Side-chain swaps in an antibody Fv modelled against an archaeal RelE/ParE family toxin

Target, a type II toxin-antitoxin system RelE/ParE family toxin from Archaea (possibly a single domain): MPYEIIIPEKIQRIIDKKCDNHLKKRLYTKLLKLENAPQSYAKPLRVPLAGIWEIYFEKRWRVLFEINENEKMIIIVGFKHKDEMA

Starting Fv, with heavy (HC) and light (LC) chains each numbered sequentially: VH: QVQLQESGPGLVKPSETLSLTCTVSGGSIRNKTFSWVRQPPGKGLEWIGYISYNGNTNYNPSLKSRLTISVDMSKSQFSLTLSSATAADTAVYYCARSPFNSVLNILDYWGQGTLVTVSS VL: DIVMTQSPLSLPVTPGEPASISCRSSQSLLDSDGDSDLAWYLQKPGQSPQLLIYLASERYSGVPDRFSGSGSGTDFTLKISRVEAEDVGVYYCMQSLQSPITFGQGTRLEIK

Co-folded model of the target and the binder:
Amino acid sequence: MPYEIIIPEKIQRIIDKKCDNHLKKRLYTKLLKLENAPQSYAKPLRVPLAGIWEIYFEKRWRVLFEINENEKMIIIVGFKHKDEMA
Amino acid sequence: QVQLQESGPGLVKPSETLSLTCTVSGGSIRNKTFSWVRQPPGKGLEWIGYISYNGNTNYNPSLKSRLTISVDMSKSQFSLTLSSATAADTAVYYCARSPFNSVLNILDYWGQGTLVTVSS
Amino acid sequence: DIVMTQSPLSLPVTPGEPASISCRSSQSLLDSDGDSDLAWYLQKPGQSPQLLIYLASERYSGVPDRFSGSGSGTDFTLKISRVEAEDVGVYYCMQSLQSPITFGQGTRLEIK
């Protein structure tokens, strides 16, 4: 059963600011691939960010998300350029 | 689980208005686009139009003069009206969802469909 | 309007054998990103359509890997590597490059 991708408004505004329509289309296509098996395509982050997963996007972007297994949801919690990661 | 359910009268008299509602449950309608598609009995699929969650519409030109699609975000519903109905409007009507607004125009979830018959 | 033409319109298949369905568009479906805005749907008997393939070749979540799509521009193919009884139904291609969104006339796949 596929997961539903949830993009909170705060994250959607960041995506809209940083991505043109071409990059958004590529991002959304990649997000659709997560819906079937998110752990197959993502890496868990280490403590203290336990429970957060990431995928790489266009080499230098990172998409951060949480997985809610009970509700079958993938909640996008970050969209960052790798230079913005500490 | 996201579910779409069509509802409305199954029988419509010629010249009257065909009205249907699609109710979305088990998920958010934000950042989605919702389409109506119809299928005359034994025939193929015809796209009617879509509406984005923020109210932007796109209508099939062949139906545009008779067609209104609207959204009620508080009820997670979107509606179809088609005025001046004729027998040619007899079809199973489906509502369907696009997951990322109009950026990817794919229909990933469909309702079960409802038959509307236009007859005297 | 972009006209979508499918062939064959009827496709009897022996279980376990491959199947191939063609879809041709009256205009190129290449968008400004270089993707072909072409999707495939299956309508099983008595059911609503379900998405199989998008952007000509991308398999939707949960769709078995025996389904694959190929092609670009105007010529597209859906392949089933080994047909199963549950694959029976009508297959539609759909273009979403421009309004109105249009479907092919359908290909009925049946077990012989």
């Amino acid at each position: 059963m596929p997961y539903e991708i949830i993009i909170p408004e705060k994250i959607q505004r960041i995506i809209d600011k940083k991505c043109d329509n071409h990059l958004k289309k590529r991002l959304y296509t990649k997000l659709l691939k997560l819906e079937n098996a998110p752990q197959s395509y993502a890496k868990p982050l280490r403590v203290p960010l336990a429970g957060i997963w990431e995928i790489y996007f266009e080499k230098r972007w990172r998409v951060l998300f949480e997985i809610n297994e009970n509700e079958k949801m993938i909640i996008i919690v970050g969209f960052k350029h790798k230079d913005e990661m500490a | 689980q996201v579910q779409l359910q069509e509802s409305g009268p199954g029988l419509v008299k010629p010249s009257e208005t065909l009205s249907l509602t699609c109710t979305v449950s088990g998920g958010s309608i934000r950042n989605k686009t919702f389409s109506w598609v119809r299928q005359p009995p034994g025939k193929g699929l015809e796209w009617i139009g879509y509406i984005s969650y923020n109210g932007n519409t796109n209508y099939n030109p062949s139906l545009k003069s008779r067609l209104t699609i609207s959204v009620d975000m508080s009820k997670s519903q979107f509606s179809l009206t088609l005025s001046s109905a004729t027998a040619a409007d007899t079809a199973v009507y489906y509502c369907a969802r696009s997951p990322f607004n109009s950026v990817l125009n794919i229909l990933d979830y469909w309702g079960q469909g409802t038959l509307v018959t236009v007859s005297s | 309007d972009i006209v979508m033409t499918q062939s064959p319109l009827s496709l009897p298949v022996t279980p376990g054998e491959p199947a191939s369905i063609s879809c041709r568009s009256s205009q190129s479906l290449l968008d400004s990103d270089g993707d072909s805005d072409l999707a495939w749907y299956l309508q099983k008997p008595g059911q609503s359509p379900q998405l199989l393939i998008y952007l000509a070749s991308e398999r939707y979540s949960g769709v078995p890997d025996r389904f694959s799509g190929s092609g670009s521009g105007t010529d597209f193919t859906l392949k089933i590597s080994r047909v199963e009884a549950e694959d029976v139904g009508v297959y539609y291609c759909m273009q979403s490059l421009q309004s109105p969104i249009t479907f092919g006339q359908g290909t009925r796949l049946e077990i012989k």

All structures and effects on binding came from computational prediction, and none was measured.

Design 1. With HC K32R and HC V103W, the predicted grip on the target was no tighter or looser than that of the starting design. In CDR-H1, HC K32 had only grazed target E4 and I5, whereas arginine formed a salt bridge with E4 and a hydrogen bond to the I5 backbone. In CDR-H3, HC V103 had rested against target K24, K25 and Y28, and tryptophan kept K25 and Y28 but lost K24. HC D108 also came near the like-charged target E35. Gains and losses may have cancelled, and the starting sequence remained the working design.

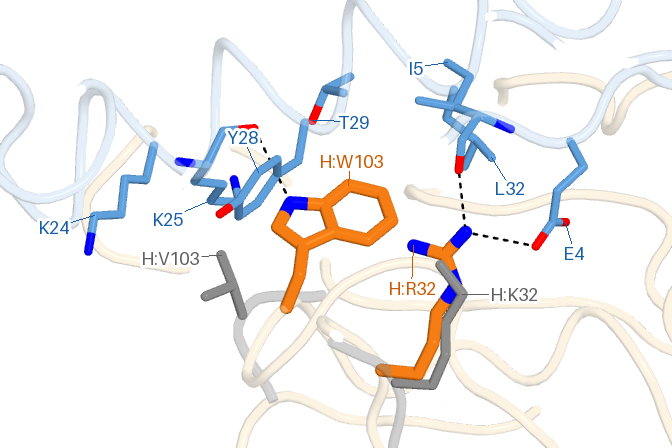
HC V103W and HC K32R with target E4, I5, K24, K25 and Y28, showing old side chains in gray, new ones in orange and target residues in blue. These views use one predicted model apiece and draw its polar contacts as dashes; the text follows the consensus of the predictions, so the two can differ.

Design 2. The interface with LC Y54V and LC S61E was predicted to be worse than that of the working design. Framework residue LC Y54 had lain against target L32, and LC S61 in CDR-L2 against target P2, E35 and N36. The variant could not be placed reliably on the target, so its contacts were unknown. Valine may have been too short to cover L32, or glutamate may have been repelled by E35. Neither swap was kept.

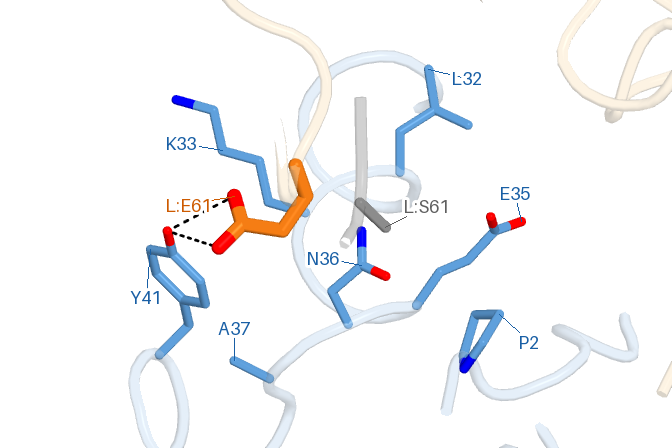
LC S61E with target P2, L32, K33, E35 and N36.

Design 3. With LC D33N, binding was expected to increase relative to the working design. The CDR-L1 aspartate had touched and hydrogen-bonded to target H22 and formed a salt bridge with target K25. Asparagine gave up the bridge, bonded to the H22 backbone and nestled against H22 and R26. Elsewhere, HC K32 gained a salt bridge with target E4, while those from HC R30 to target E9 and LC D35 to target K25 disappeared. Unlike a carboxylate, an amide can donate hydrogen bonds, and it may also have eased the crowding of negative charge in this loop. The swap entered the working design.

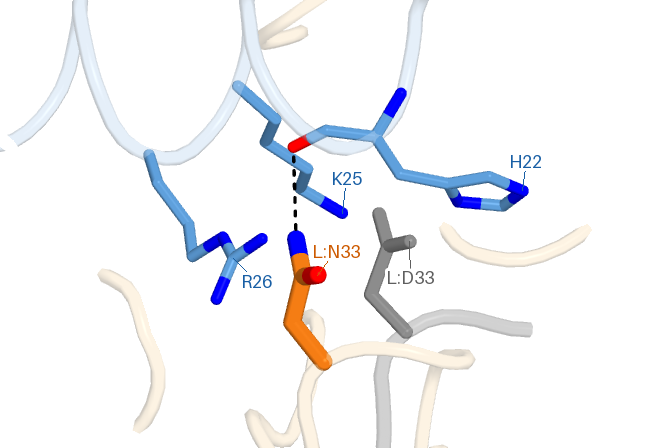
LC D33N with target H22, K25 and R26.

Design 4. Introducing HC N101D was predicted to raise binding to the target. This CDR-H3 asparagine had made no consistent contact. Aspartate formed a salt bridge with target K24 and both hydrogen-bonded to and leaned against target Y28. HC P99 also picked up contact with target L32, and HC V103 with target N21. The new charge lay close to target D16, but pairing with the lysine and tyrosine apparently outweighed any repulsion. The swap was carried forward.

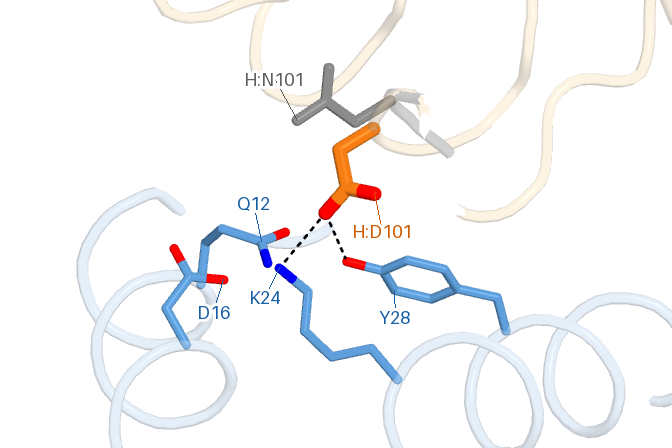
HC N101D with target Q12, D16, K24 and Y28.

Design 5. Relative to the working design, HC F34L with HC S98G strengthened the predicted association. Neither position, in CDR-H1 and CDR-H3 respectively, had a lasting contact with the target before or after. HC S28 gained a backbone hydrogen bond to target E4, and LC S61 lost touch with target P2. The smaller residues may have let the loops settle differently, but the contacts did not establish a cause, and neither swap was tried alone. Both joined the working design.

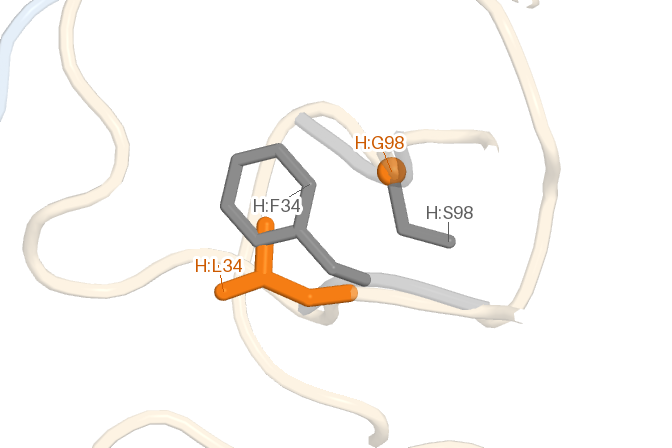
HC F34L and HC S98G, with no target residue near enough to draw.

Design 6. The HC N105L variant's modelled grip was about as tight as before. Although this position lay in CDR-H3, neither asparagine nor leucine engaged the target consistently. The added hydrophobic surface seemingly found no partner there, and the swap was dropped.

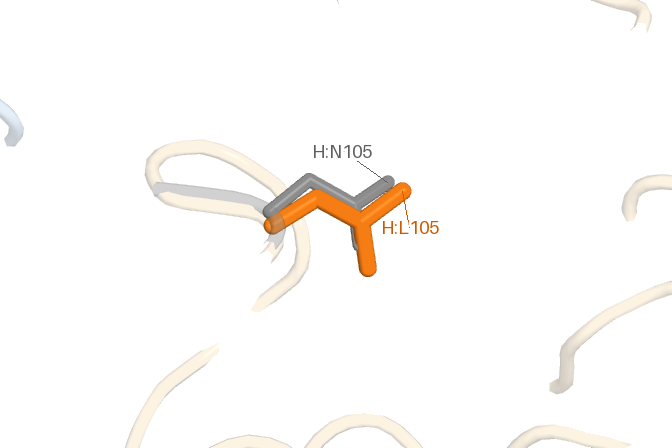
HC N105L, with no target residue within drawing range.

Design 7. The predicted interface with LC I101L was about equal to that of the working design. Neither isomer at this CDR-L3 position made steady contact with the target, and the only difference elsewhere was renewed contact between LC S61 and target P2. A conservative change away from the binding surface probably had little to act on. Isoleucine stayed.

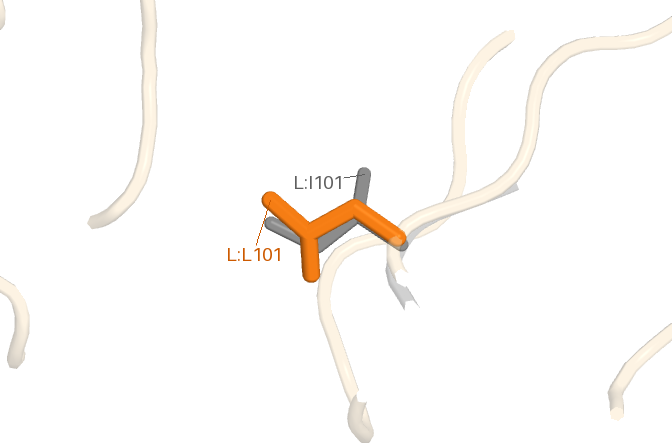
LC I101L, with no target residue close by.

Design 8. With LC E58N, binding was expected to stay level with the working design. The CDR-L2 glutamate had formed a salt bridge with target K33, which the shorter, neutral asparagine merely brushed. Losing the bridge at no evident cost suggested that it contributed little, as is common for ion pairs exposed to water. The swap was not kept.

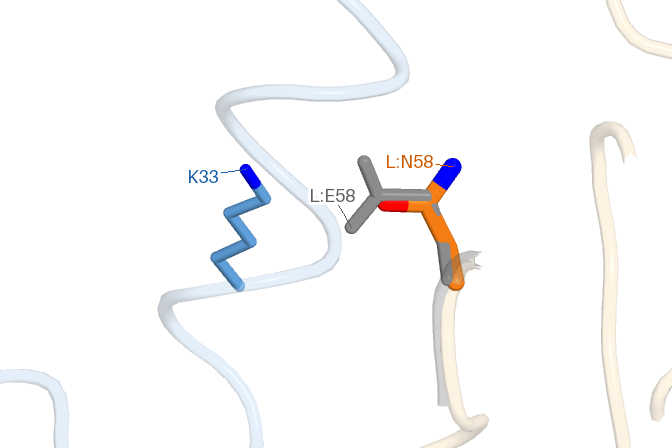
LC E58N with target K33.

Design 9. Introducing LC D31E was predicted to leave binding essentially unchanged. The CDR-L1 aspartate had paired with target K25. The longer glutamate kept that salt bridge and also reached target H22, touching it and forming a hydrogen bond. However, LC N33 lost its hydrogen bonds to the H22 backbone and target R26, and HC V103 left target Y28, while LC L55 met K25. The extra reach appeared to trade some contacts for others, and aspartate was retained.

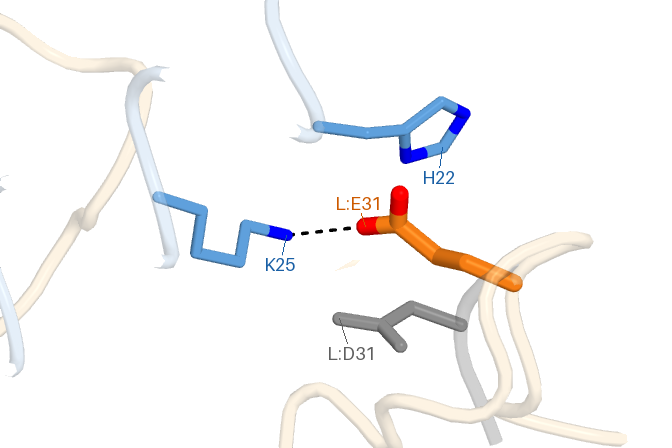
LC D31E with target H22 and K25.

Design 10. Relative to the working design, HC L104V with LC S61T weakened the modelled association. HC L104 in CDR-H3 had sat against target Y28, and valine touched both Y28 and K25. LC S61 had hydrogen-bonded to target E35, whereas threonine contacted target P2 and N36 and hydrogen-bonded to N36. HC R30 regained its salt bridge with target E9 and HC I106 met target L32, but HC D101 lost its hydrogen bond to Y28. The lost bonds may have mattered more than the added contacts, though neither swap could be singled out. Both were discarded.

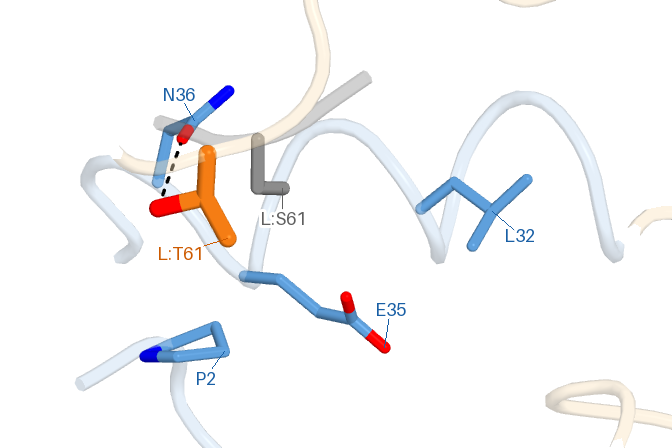
LC S61T with target P2, L32, E35 and N36.

Design 11. The LC E58D variant was predicted to hold the target no more or less tightly than before. Aspartate preserved the glutamate's salt bridge with target K33 despite being shorter. Together with the asparagine result, this suggested that neither length nor charge mattered much here. The working design kept glutamate.

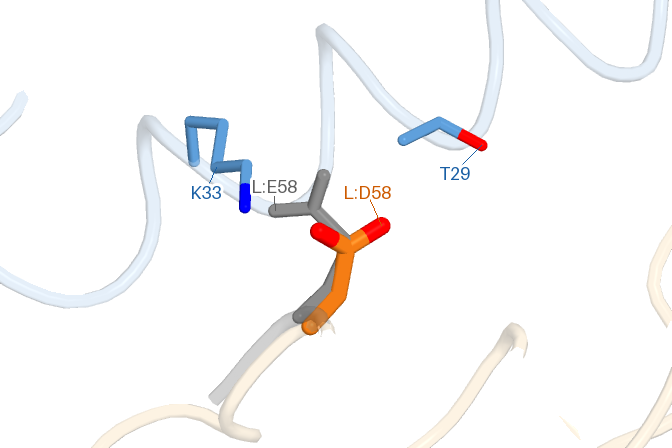
LC E58D with target T29 and K33.

Design 12. The interface with HC I106E and LC S32P was computed to be poorer than that of the working design. In CDR-H3, both isoleucine and glutamate at HC 106 only skimmed target L32. In CDR-L1, LC S32 had hydrogen-bonded to target H22, while proline simply rested against it. HC L104 gained contact with target K25. Losing the hydrogen bond, stiffening CDR-L1 or placing a charge near a hydrophobic surface could each have explained the decline. Neither swap went forward.

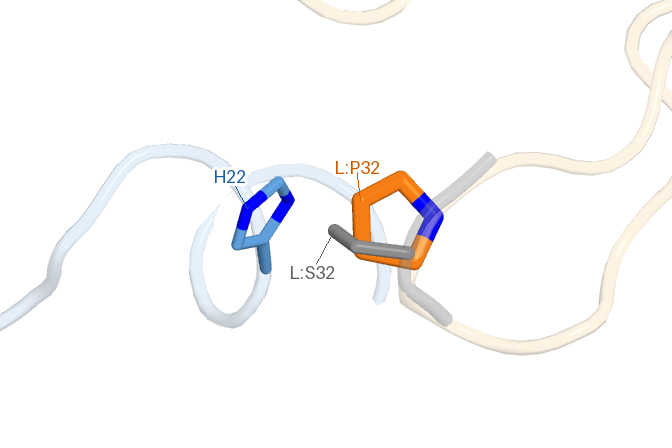
LC S32P with target H22.

Design 13. With LC D35E and LC Q98E, binding was expected to remain about level. LC D35 in CDR-L1 had already lost its salt bridge with target K25, and the longer glutamate did not restore it. LC position 98 in CDR-L3 had no stable target contact as either amide or acid. Negative charge without a partner apparently added nothing, and the working design stood.

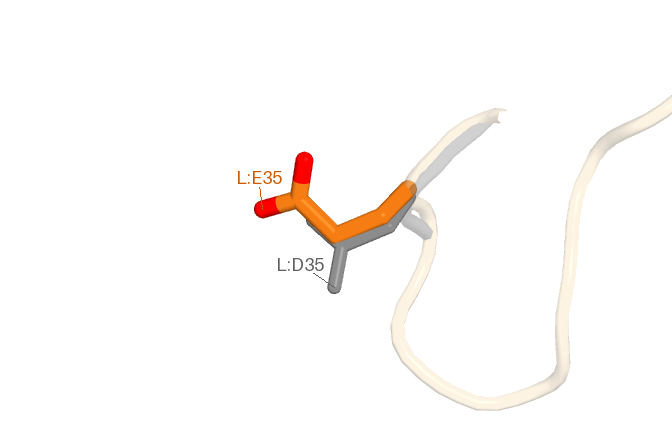
LC D35E, with no target residue close enough to show.

Design 14. Introducing HC G27E and HC R97Y was predicted to lower binding sharply. HC G27 in CDR-H1 had been at the fringe of target E4, and HC R97 in CDR-H3 had formed a salt bridge with it. No dependable binding arrangement emerged for the variant. Removing E4's positive partner while placing another acid nearby was a plausible cause, although the loss of glycine's flexibility could also have contributed. The effects were not separated, and both swaps were rejected.

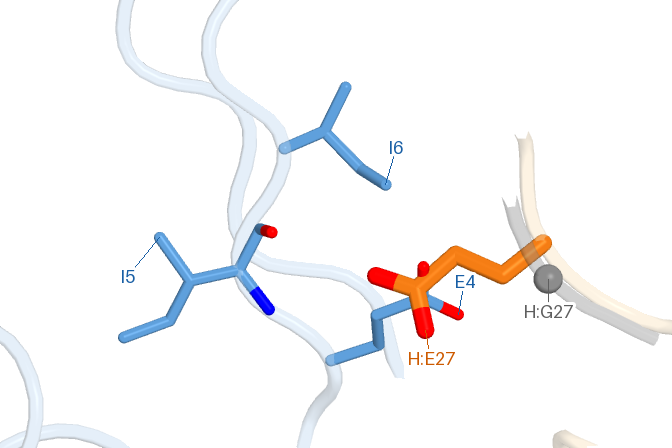
HC G27E with target E4, I5 and I6, shown with the variant overlaid on the earlier design's pose.

Design 15. Relative to the working design, LC Y60G did not appreciably alter the predicted association. The CDR-L2 tyrosine had hydrogen-bonded to target E35. Glycine made no sustained contact, while neighbouring LC S61 regained target P2. The tyrosine's bond thus seemed dispensable, but the swap offered no gain and was not adopted.

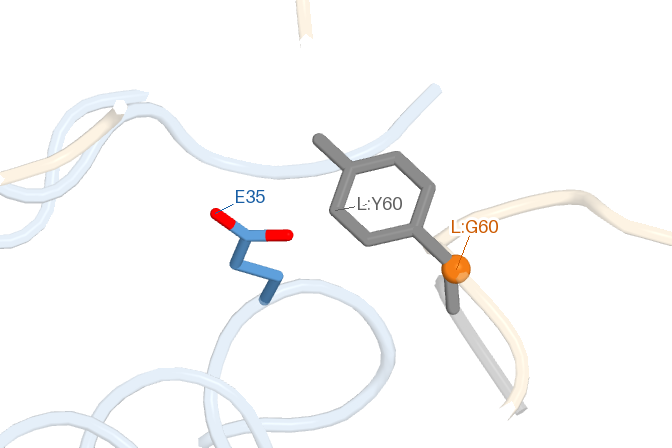
LC Y60G with target E35.

The best overall was design 5, carrying LC D33N, HC N101D, HC F34L and HC S98G. It was predicted to bind far better than the starting design, with moderate confidence in the modelled interface.

Final sequence: VH: QVQLQESGPGLVKPSETLSLTCTVSGGSIRNKTLSWVRQPPGKGLEWIGYISYNGNTNYNPSLKSRLTISVDMSKSQFSLTLSSATAADTAVYYCARGPFDSVLNILDYWGQGTLVTVSS VL: DIVMTQSPLSLPVTPGEPASISCRSSQSLLDSNGDSDLAWYLQKPGQSPQLLIYLASERYSGVPDRFSGSGSGTDFTLKISRVEAEDVGVYYCMQSLQSPITFGQGTRLEIK

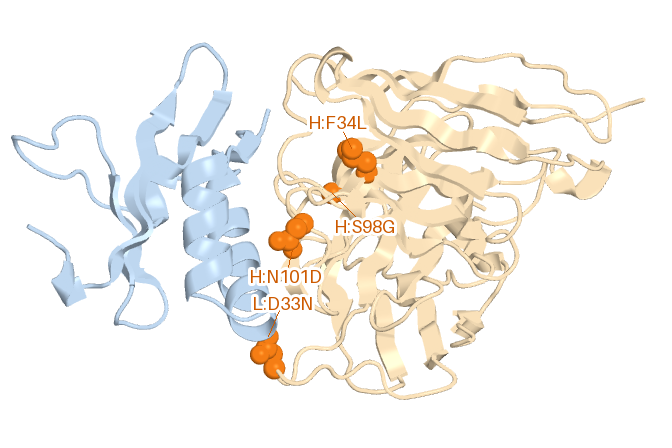
The whole final complex, with the target in pale blue, the binder in pale orange and side chains that differ from the start as orange spheres.

The predictions favored a hydrophobic centre bordered by well-placed polar groups. HC F100 lay against target I5, I7, Y28, L31 and L32. HC V103 and L104 added cover on the target helix at Y28, and HC P99 and LC Y54 on L32. HC F100 and P99 were never varied, so their importance was inferred from contacts alone.

The clearest predicted gains from single swaps came from an acid at HC 101, facing target K24 and Y28, and a neutral amide at LC 33, facing target H22 and R26. Target K25 retained acidic partners in LC D31 and D37, and either acid served at LC 31. The target strand at E4 and I5 was met by basic HC R97 and K32. Leucine at HC 34 with glycine at HC 98 was favored as a pair, without direct contact.

The predictions argued against combining loss of HC R97 with an acid near target E4. They also favored keeping serine at LC 32 and 61, tyrosine at LC 54, leucine at HC 104 and isoleucine at HC 106, although all these were changed only in paired swaps. The contacts from LC 58 to target K33 and LC 60 to target E35 appeared optional, and extra charge or hydrophobicity without a target partner brought no predicted benefit.